# Mutations in a nanobody against a carboxymuconolactone decarboxylase family protein

The target is a carboxymuconolactone decarboxylase family protein from the Terrabacteria group.

Target sequence: MDNQGVIIMALIQLSENGTTPFQKLLGYNKDIMLSWSNLSESLETDNQLSSDLKEEIRSMLAQNHGCAYCKAKGKPSGKFTDEKSMICLGFVDVYMKLGTEIPDYILQTLNDHLTEAEMSELIAFITFTTCQQYFGAIMKLEV

Starting nanobody, numbered sequentially rather than by an antibody scheme: DVQLQASGGGSVQAGGSLRLSCVASQNNIEFWPMGWYRQVPGSQRERVALIAAGRKSPAGSVEGRFTISRDNAKNSIYLQMNNLKPEDSAVYYCRADLGGEYWGQGTQVTVSS

A model of the two together, with the target as the first chain:
């Protein structure tokens, strides 16, 4: 089957289920697609952490994870100047370089600036975003 | 047992420049949240600039004039201060935030009109 006639490029044919190209890659199993999309939406909206801060984090991660589709959604703005945001974004930089082998003093500094609820949400968002971007990268999803 | 040593203060005419240095006693400061603060007698310390991993944030009052930087090979952060004003006269301190606060000794900056 020839994919040269479509706007979207990917490793496999997009399914007929889902709204976005990313969802359509998952849509061969509707239960997986729906559960994945619901979690993504829950993590992306304003909650313990603002959606603006989380979009900055997403775009930072996208620069490094090899998903062209994810990267095309935007670059980091660099606009955050308050100390709490700077500590969160600095943690993302550490995460991108060291993965899960993060020095204790970095984790302690993060914990000193965040509530437990904020810490839980931050780490959940970072790790789920990594998961999504790896999926997009392996599937060769492009705009 | 973290020690920070700030230096580079001095006297300068308004419009001039100075560069402050802060040397850490430990290696591998690449990811340390660090910053520069300043204090005039009778006032609280005011944040001047913050660096956290790859992110830098000068305070609004000094934006465009002061730049924070880090040299990991020298275990140092710097504050480049340009277009200095008499209002910038203060004792400048460096800080590291490593699950607790660590402060260097201050270095005096005096800007004459």
């Amino acid at each position: 089957m020839d994919n040269q006639g479509v706007i979207i490029m990917a490793l496999i044919q997009l399914s007929e289920n889902g709204t976005t190209p990313f969802q359509k890659l998952l849509g061969y199993n509707k239960d997986i697609m729906l559960s994945w999309s619901n979690l993504s939406e829950s993590l992306e909206t304003d909650n313990q952490l603002s959606s603006d801060l989380k979009e900055e984090i997403r775009s930072m991660l996208a620069q490094n994870h090899g998903c062209a589709y994810c990267k095309a959604k935007g670059k980091p703005s660099g606009k955050f100047t308050d100390e709490k945001s700077m500590i969160c974004l600095g943690f993302v930089d550490v995460y991108m370089k060291l993965g899960t082998e993060i020095p204790d003093y970095i984790l302690q500094t993060l914990n000193d600036h965040l509530t437990e609820a904020e810490m839980s949400e931050l780490i959940a968002f970072i790790t789920f975003t990594t998961c999504q971007q790896y999926f997009g990268a392996i599937m060769k999803l492009e705009v | 047992d973290v020690q920070l040593q700030a230096s580079g203060g001095g006297s300068v005419q308004a419009g001039g420049s100075l560069r402050l240095s802060c040397v850490a006693s430990q290696n591998n400061i690449e990811f340390w949240p660090m910053g520069w603060y300043r204090q005039v007698p009778g006032s609280q310390r005011e944040r001047v600039a913050l660096i956290a991993a790859g992110r830098k944030s000068p305070a609004g009052s000094v934006e465009g004039r002061f730049t924070i930087s880090r040299d990991n090979a020298k275990n140092s952060i710097y504050l480049q201060m340009n277009n200095l004003k008499p209002e910038d006269s203060a004792v400048y301190y460096c800080r590291a935030d490593l699950g607790g606060e660590y402060w260097g000794q201050g270095t005096q900056v005096t800007v004459s009109s």

All structures and binding changes described here are computed predictions, not measurements.

1. The first design combines R55K in CDR2 with G99A in CDR3. The nanobody's R55 forms a salt bridge with target E56 and lies against M60, M86 and L89, while G99 hydrogen-bonds through its backbone to target T109. The pair is predicted to diminish binding severely, and the starting sequence remains the working design. No reliable binding mode emerges. Lysine's shorter reach or crowding by the added methyl group could be responsible.

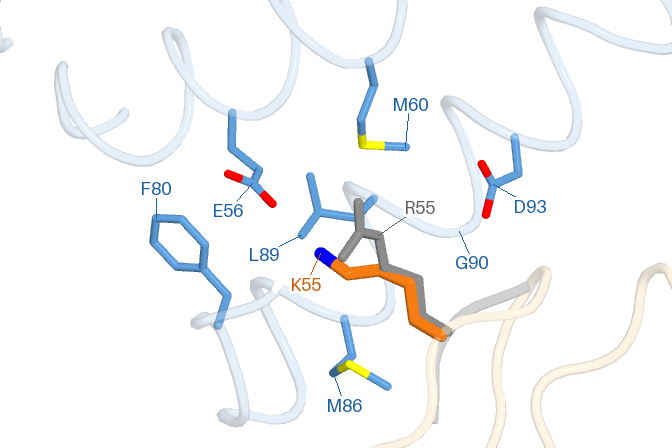
R55K, overlaid on the earlier pose near target E56, M60, M86 and L89, with the old side chain gray, the new one orange and target residues blue. Dashes in these pictures mark polar contacts in a single prediction; the text counts only contacts that most of the models share.

2. Next come S57A in CDR2 and L98K in CDR3. S57 touches target T81 and M86 and hydrogen-bonds to the T81 backbone; the nanobody's L98 rests on target Y105. This design is predicted to improve binding and becomes the working design. A57 loses the hydrogen bond, but both new residues keep their packing partners. The nanobody's D97 also no longer lies close to target D112, so reduced repulsion between acids may contribute.

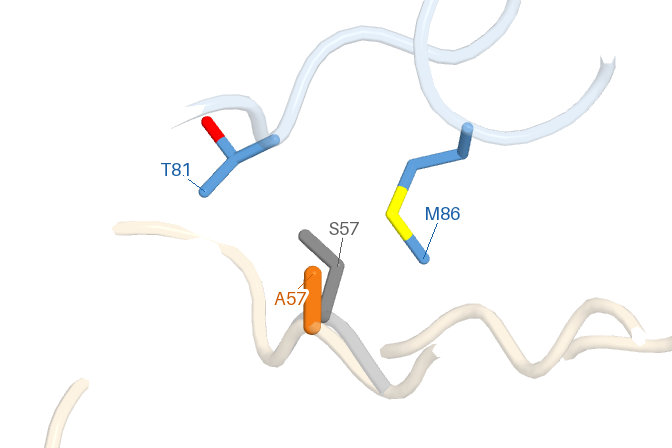
S57A beside target T81 and M86.

3. F31I in CDR1 is paired with G100A in CDR3. F31 sits against target V94, K97, L98 and I106, whereas G100 has no lasting contact. The mutations are predicted to impair binding greatly and are discarded. The complex cannot be modelled with confidence. Branched isoleucine may cover this largely hydrophobic patch less well than a ring, or alanine may restrict the CDR3 backbone.

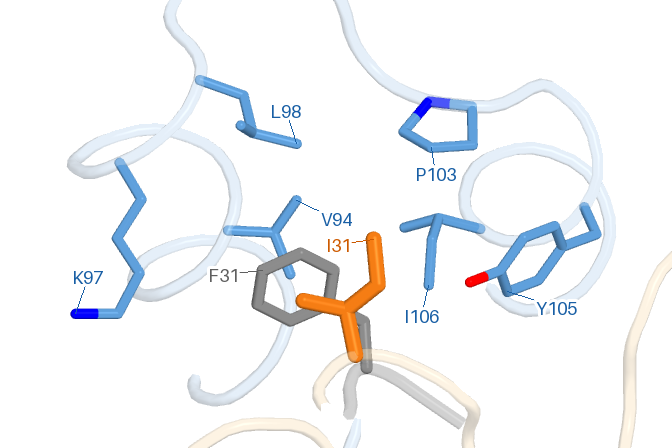
F31I among target V94, K97, L98 and I106.

4. This design carries A52D in CDR2 and R95Y in CDR3. A52 only grazes target M86, G90 and D93, and R95 forms a salt bridge with target E83. Binding is predicted to diminish sharply, so neither is kept. No dependable pose is found. Adding an acid near D93 while removing the partner of E83 plausibly makes a poor electrostatic match.

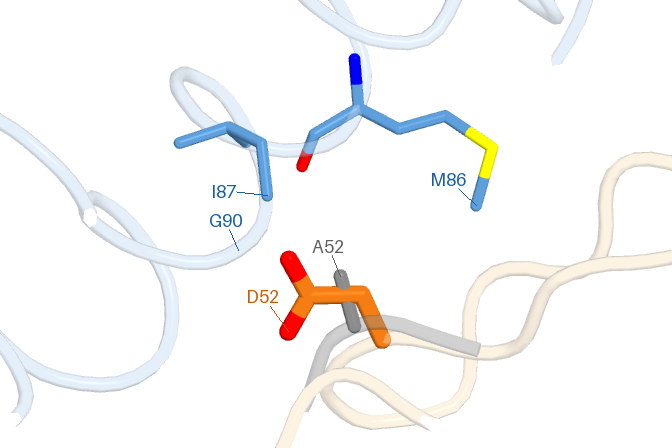
A52D near target M86, I87 and G90.

5. F31R and P33G in CDR1 accompany A52K. F31 covers the patch around target V94, P33 contacts target I87 and T109, and A52 lies at the edge of target M86. Together they are predicted to impair binding severely, and the working design stands. The model offers no credible complex. Placing long charged chains near nonpolar surface and removing proline's rigidity could each be costly.

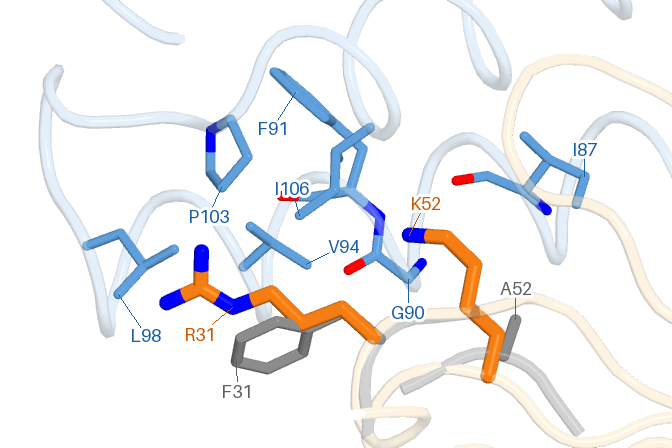
A52K and F31R, overlaid on the earlier pose near target I87, G90, V94 and L98.

6. A53I and R55Y both alter CDR2. A53 fits against target G90 and D93. In the working design, R55 lies along target M60, M86 and L89 and pairs with D93. The combination is predicted to diminish binding greatly and is dropped. The nanobody's placement becomes uncertain. Isoleucine may be too bulky against the helix at G90, and tyrosine cannot form arginine's salt bridge.

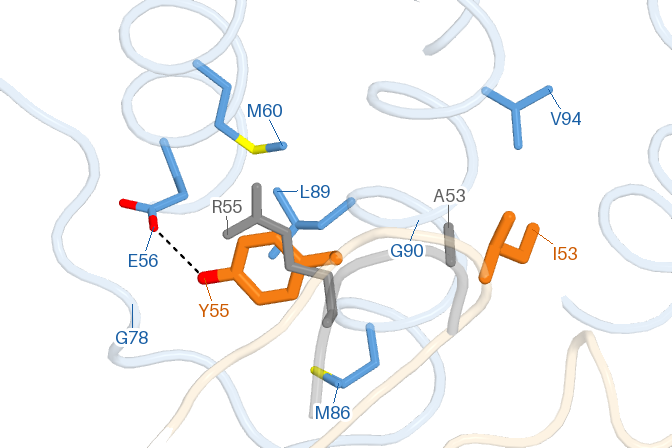
R55Y and A53I with target E56, M60, M86, L89 and G90.

7. F31Y is combined with the CDR3 mutations D97G and G100L. F31 occupies the patch around target V94, the nanobody's D97 sits near the like-charged target E83, and G100 has no stable partner. The set is predicted to impair binding heavily and is rejected. There is no trustworthy pose to inspect. Removing an acid should ease repulsion, but moving a glycine within CDR3 may disturb the loop's shape.

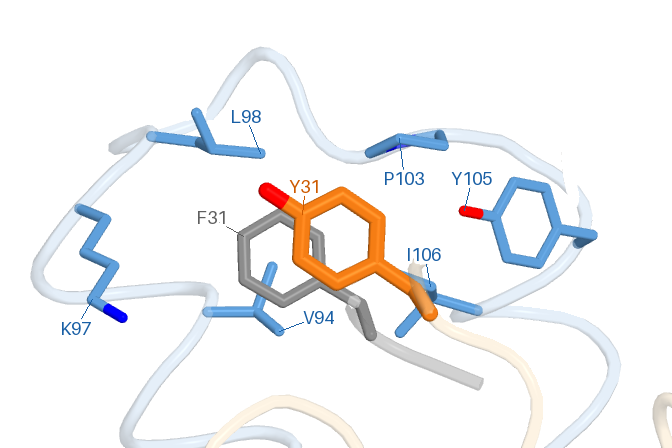
F31Y beside target V94, K97, L98 and I106.

8. R55K returns, now with L50I in CDR2. L50 contacts target E83 and M86, while R55 bridges to target D93 and lies along M60, M86 and L89. Predicted binding is essentially unchanged, and the working design is retained. I50 keeps leucine's contacts, K55 packs in the same place without the salt bridge, and the nanobody's framework Y37 gains a hydrogen bond to E83. This tolerance of lysine casts suspicion on G99A in design 1, although the backgrounds differ.

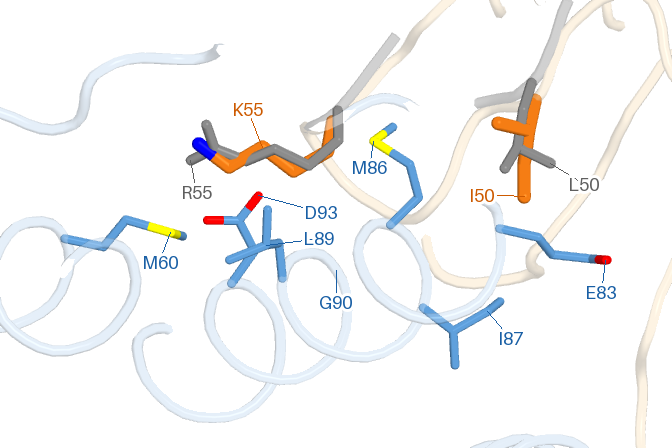
R55K and L50I with target M60, E83, M86, L89 and D93.

9. F31Y is tested alone, adding a hydroxyl to the ring that touches target V94, K97, L98 and I106. It is predicted to leave binding about the same and is not adopted here. Y31 keeps these contacts except K97, which also loses its salt bridge with the nanobody's E30. Either ring seems acceptable, so the result of design 7 probably involves its CDR3 mutations.

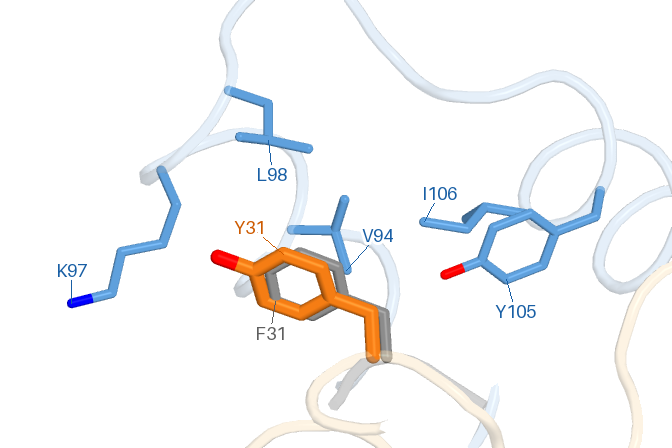
F31Y against target V94, K97, L98 and I106.

10. L50N and G54V are made together in CDR2. L50 rests on target E83 and M86, and the G54 backbone hydrogen-bonds to target D93. The pair is predicted to diminish binding drastically and is set aside. No convincing arrangement is obtained. Asparagine is a poor hydrophobic partner for methionine, and branched valine may disfavor the backbone shape that reaches D93.

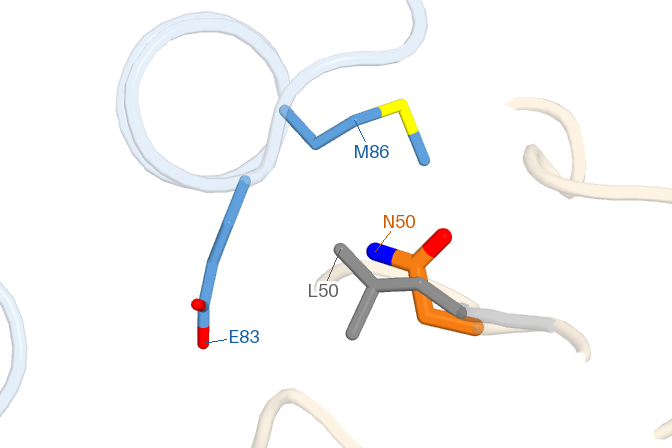
L50N, overlaid on the earlier pose beside target E83 and M86.

11. P33L, R55I and R95T alter all three loops. P33 touches target I87 and T109, while R55 and R95 form salt bridges with target D93 and E83, respectively. The design is predicted to impair binding greatly and is not kept. The nanobody adopts another pose, with L33 on target D93, V94 and K97, I55 on target I87 and T109, and T95 without a steady contact. Losing both arginines may remove anchors that set its orientation.

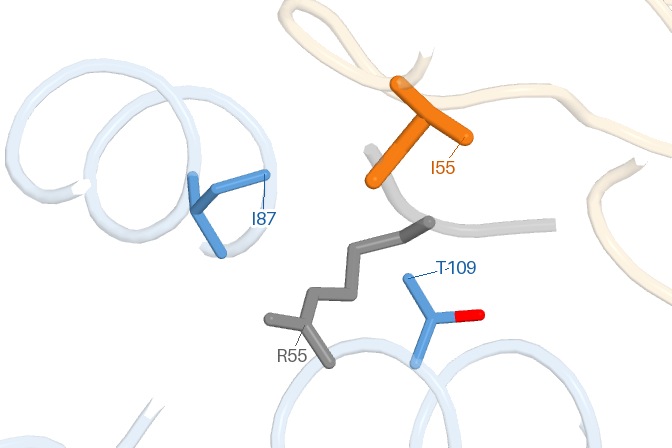
R55I near target I87 and T109, with the old binder overlaid on the new pose.

12. F31Y now joins G54S and D97Y. F31 lies on the patch around target V94, the G54 backbone bonds to target D93, and the nanobody's D97 is near target E83. This combination is predicted to boost binding and becomes the working design. Y31 retains the ring's contacts, S54 keeps the backbone bond and adds a side-chain hydrogen bond to D93, and Y97 packs against target T109 and H113. Since F31Y alone is neutral, the gain probably comes from the extra bond, the exchange of a repelled acid for a ring, or both.

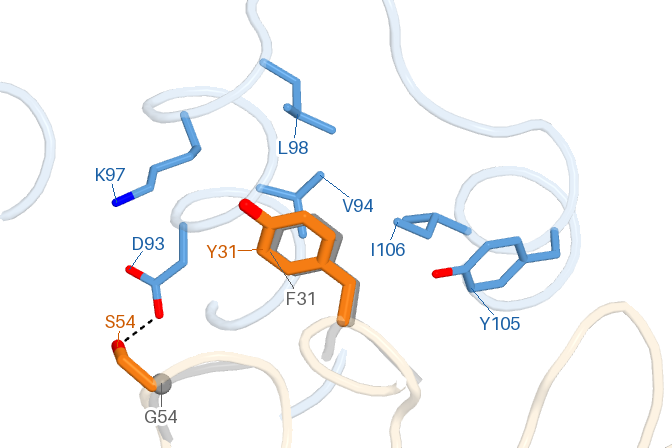
F31Y and G54S with target D93, V94, K97, L98 and I106.

13. A53G alone removes the methyl group that presses on target G90 and D93. It is predicted to improve binding greatly and is carried into the working design. G53 itself makes only faint contact, but other nanobody residues gain: Y37 hydrogen-bonds to target E83, R55 packs against target E56, and Y97 reaches target I87. Glycine's small size or flexibility probably lets the whole nanobody settle more snugly on the helix.

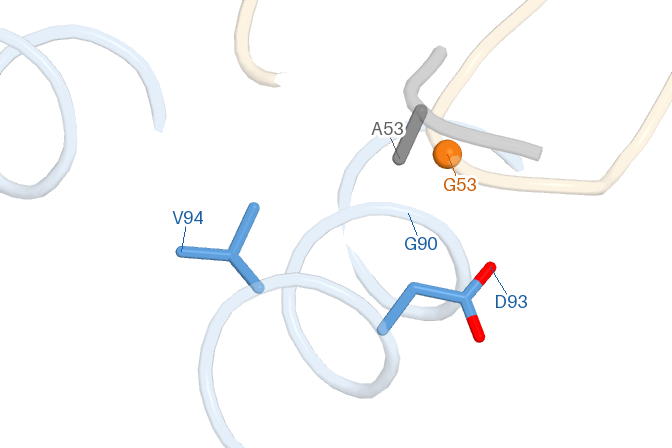
A53G facing target G90, D93 and V94.

14. The next mutations are Y31F, A52G and S54N. Y31 contacts target V94, L98 and I106, A52 now rests on target M86, and S54 bonds to target D93 through both backbone and side chain. They are predicted to diminish binding sharply and are discarded. F31 shifts to target D93, V94 and K97, G52 scarcely reaches M86, and N54 keeps only the backbone bond. The contacts gained in design 13 vanish. As the two rings behave alike in design 9, the CDR2 changes are the likelier cause.

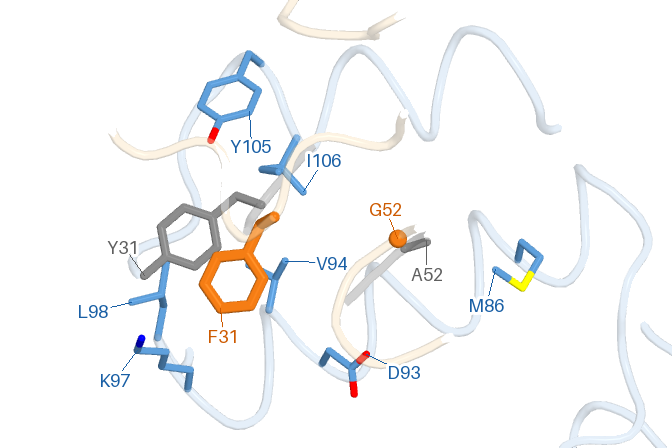
Y31F and A52G with target M86, D93, V94, K97 and L98.

15. G53S, Y97N and G99H are introduced together. G53 skims target G90 and D93; Y97 lies against target I87, T109 and H113, hydrogen-bonding to the last; and the G99 backbone bonds to target Y105 and T109. The result is predicted to impair binding greatly, leaving the working design in place. S53 presses on G90 and D93, N97 retains only H113, and H99 loses Y105 while reaching target Q108 and D112. The S54 backbone bond and the gains of design 13 disappear. Renewed bulk at position 53 and loss of the ring probably outweigh the added contacts.

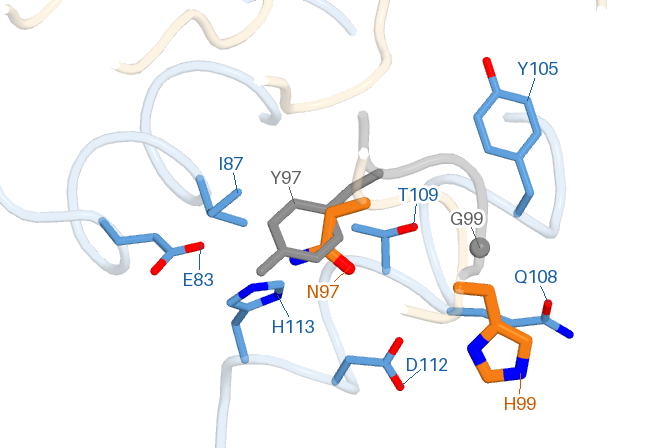
Y97N and G99H near target I87, Y105, Q108, T109, D112 and H113.

16. L50Y is paired with G99R. L50 touches target E83 and M86, and G99 makes its backbone bonds to target Y105 and T109. Binding is predicted to diminish, and neither mutation is retained. Y50 keeps the packing and hydrogen-bonds to E83, while R99 lies on Y105 and bonds to target Q108. However, both backbone bonds at position 99 are lost, Y37 releases E83, and Y97 trades its I87 contact and H113 bond for target D112. The larger side chains appear to displace better-placed interactions.

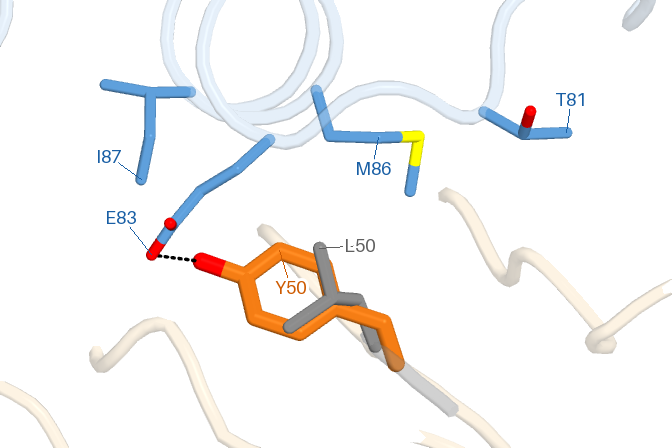
L50Y beside target T81, E83, M86 and I87.

17. Y97F removes the hydroxyl from the ring that contacts target I87, T109 and H113 and hydrogen-bonds to H113. No appreciable change in binding is predicted, so the working design keeps tyrosine. F97 loses the hydrogen bond but preserves the packing and also touches target E83. The ring thus seems to matter more than its hydroxyl.

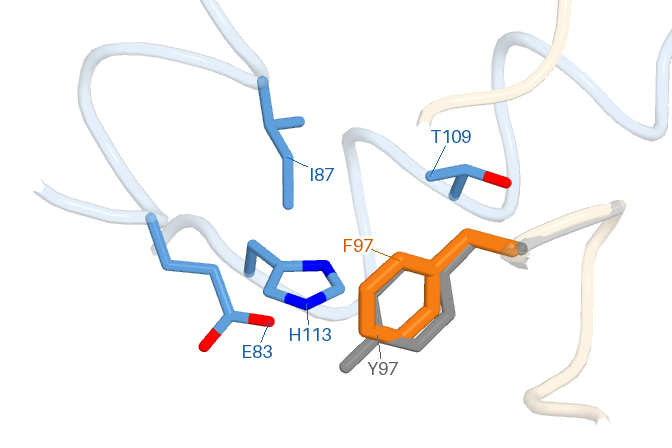
Y97F among target E83, I87, T109 and H113.

18. L50K puts a positive charge in place of the leucine lying against target E83 and M86. This single mutation is predicted to impair binding severely and is rejected. No reliable pose remains, despite the nearby acid. The site probably needs compact hydrophobic packing, and lysine may be costly to bury where the nanobody's R95 already pairs with E83.

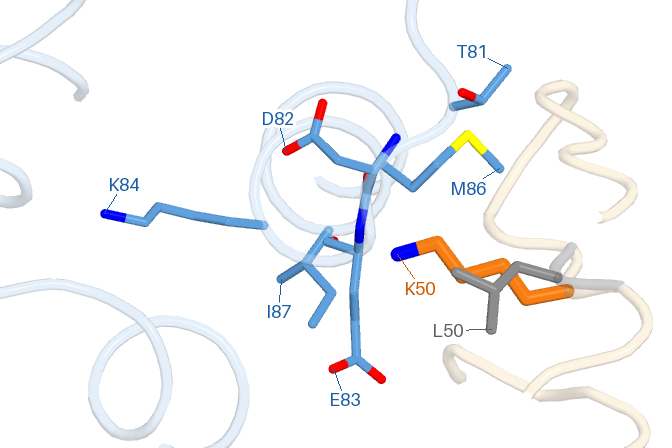
L50K, overlaid on the earlier pose near target D82, E83, M86 and I87.

The best overall is design 13, which carries F31Y, A53G, G54S, S57A, D97Y and L98K. It has a confidently modelled interface and is predicted to bind far better than the starting nanobody.

Final sequence: DVQLQASGGGSVQAGGSLRLSCVASQNNIEYWPMGWYRQVPGSQRERVALIAGSRKAPAGSVEGRFTISRDNAKNSIYLQMNNLKPEDSAVYYCRAYKGGEYWGQGTQVTVSS

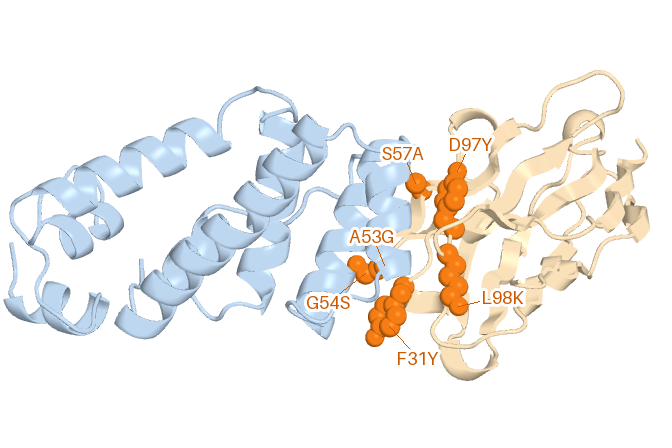
The final complex, with the target pale blue, the nanobody pale orange and the side chains that differ from the start as orange spheres.

On this largely helical target surface, the predictions favor a close fit, with aromatic rings on the hydrophobic patches and polar partners for the acids. The clearest preference is glycine at nanobody position 53, facing target G90. Around it, CDR2 is best served by leucine or isoleucine at 50 and alanine at 52 against target M86, serine at 54 for target D93, and a long basic side chain at 55 along target M60, M86 and L89, where arginine also reaches E56. Alanine suffices at 57.

Phenylalanine or tyrosine suits nanobody position 31, over target V94, L98 and I106, and position 97, over target I87, T109 and H113. The best model also keeps the nanobody's P33 on target I87, W32 and K98 on target Y105, R95 and Y37 on target E83, E30 paired with target K97, and the G99 backbone bonded to target Y105 and T109.

The predictions argue against lysine at nanobody position 50 and any side chain at 53. Less certainly, since the evidence comes from combined mutations, they disfavor an acid at 97, a nonaromatic residue at 31, and replacing P33, A52, R95, G99 or G100.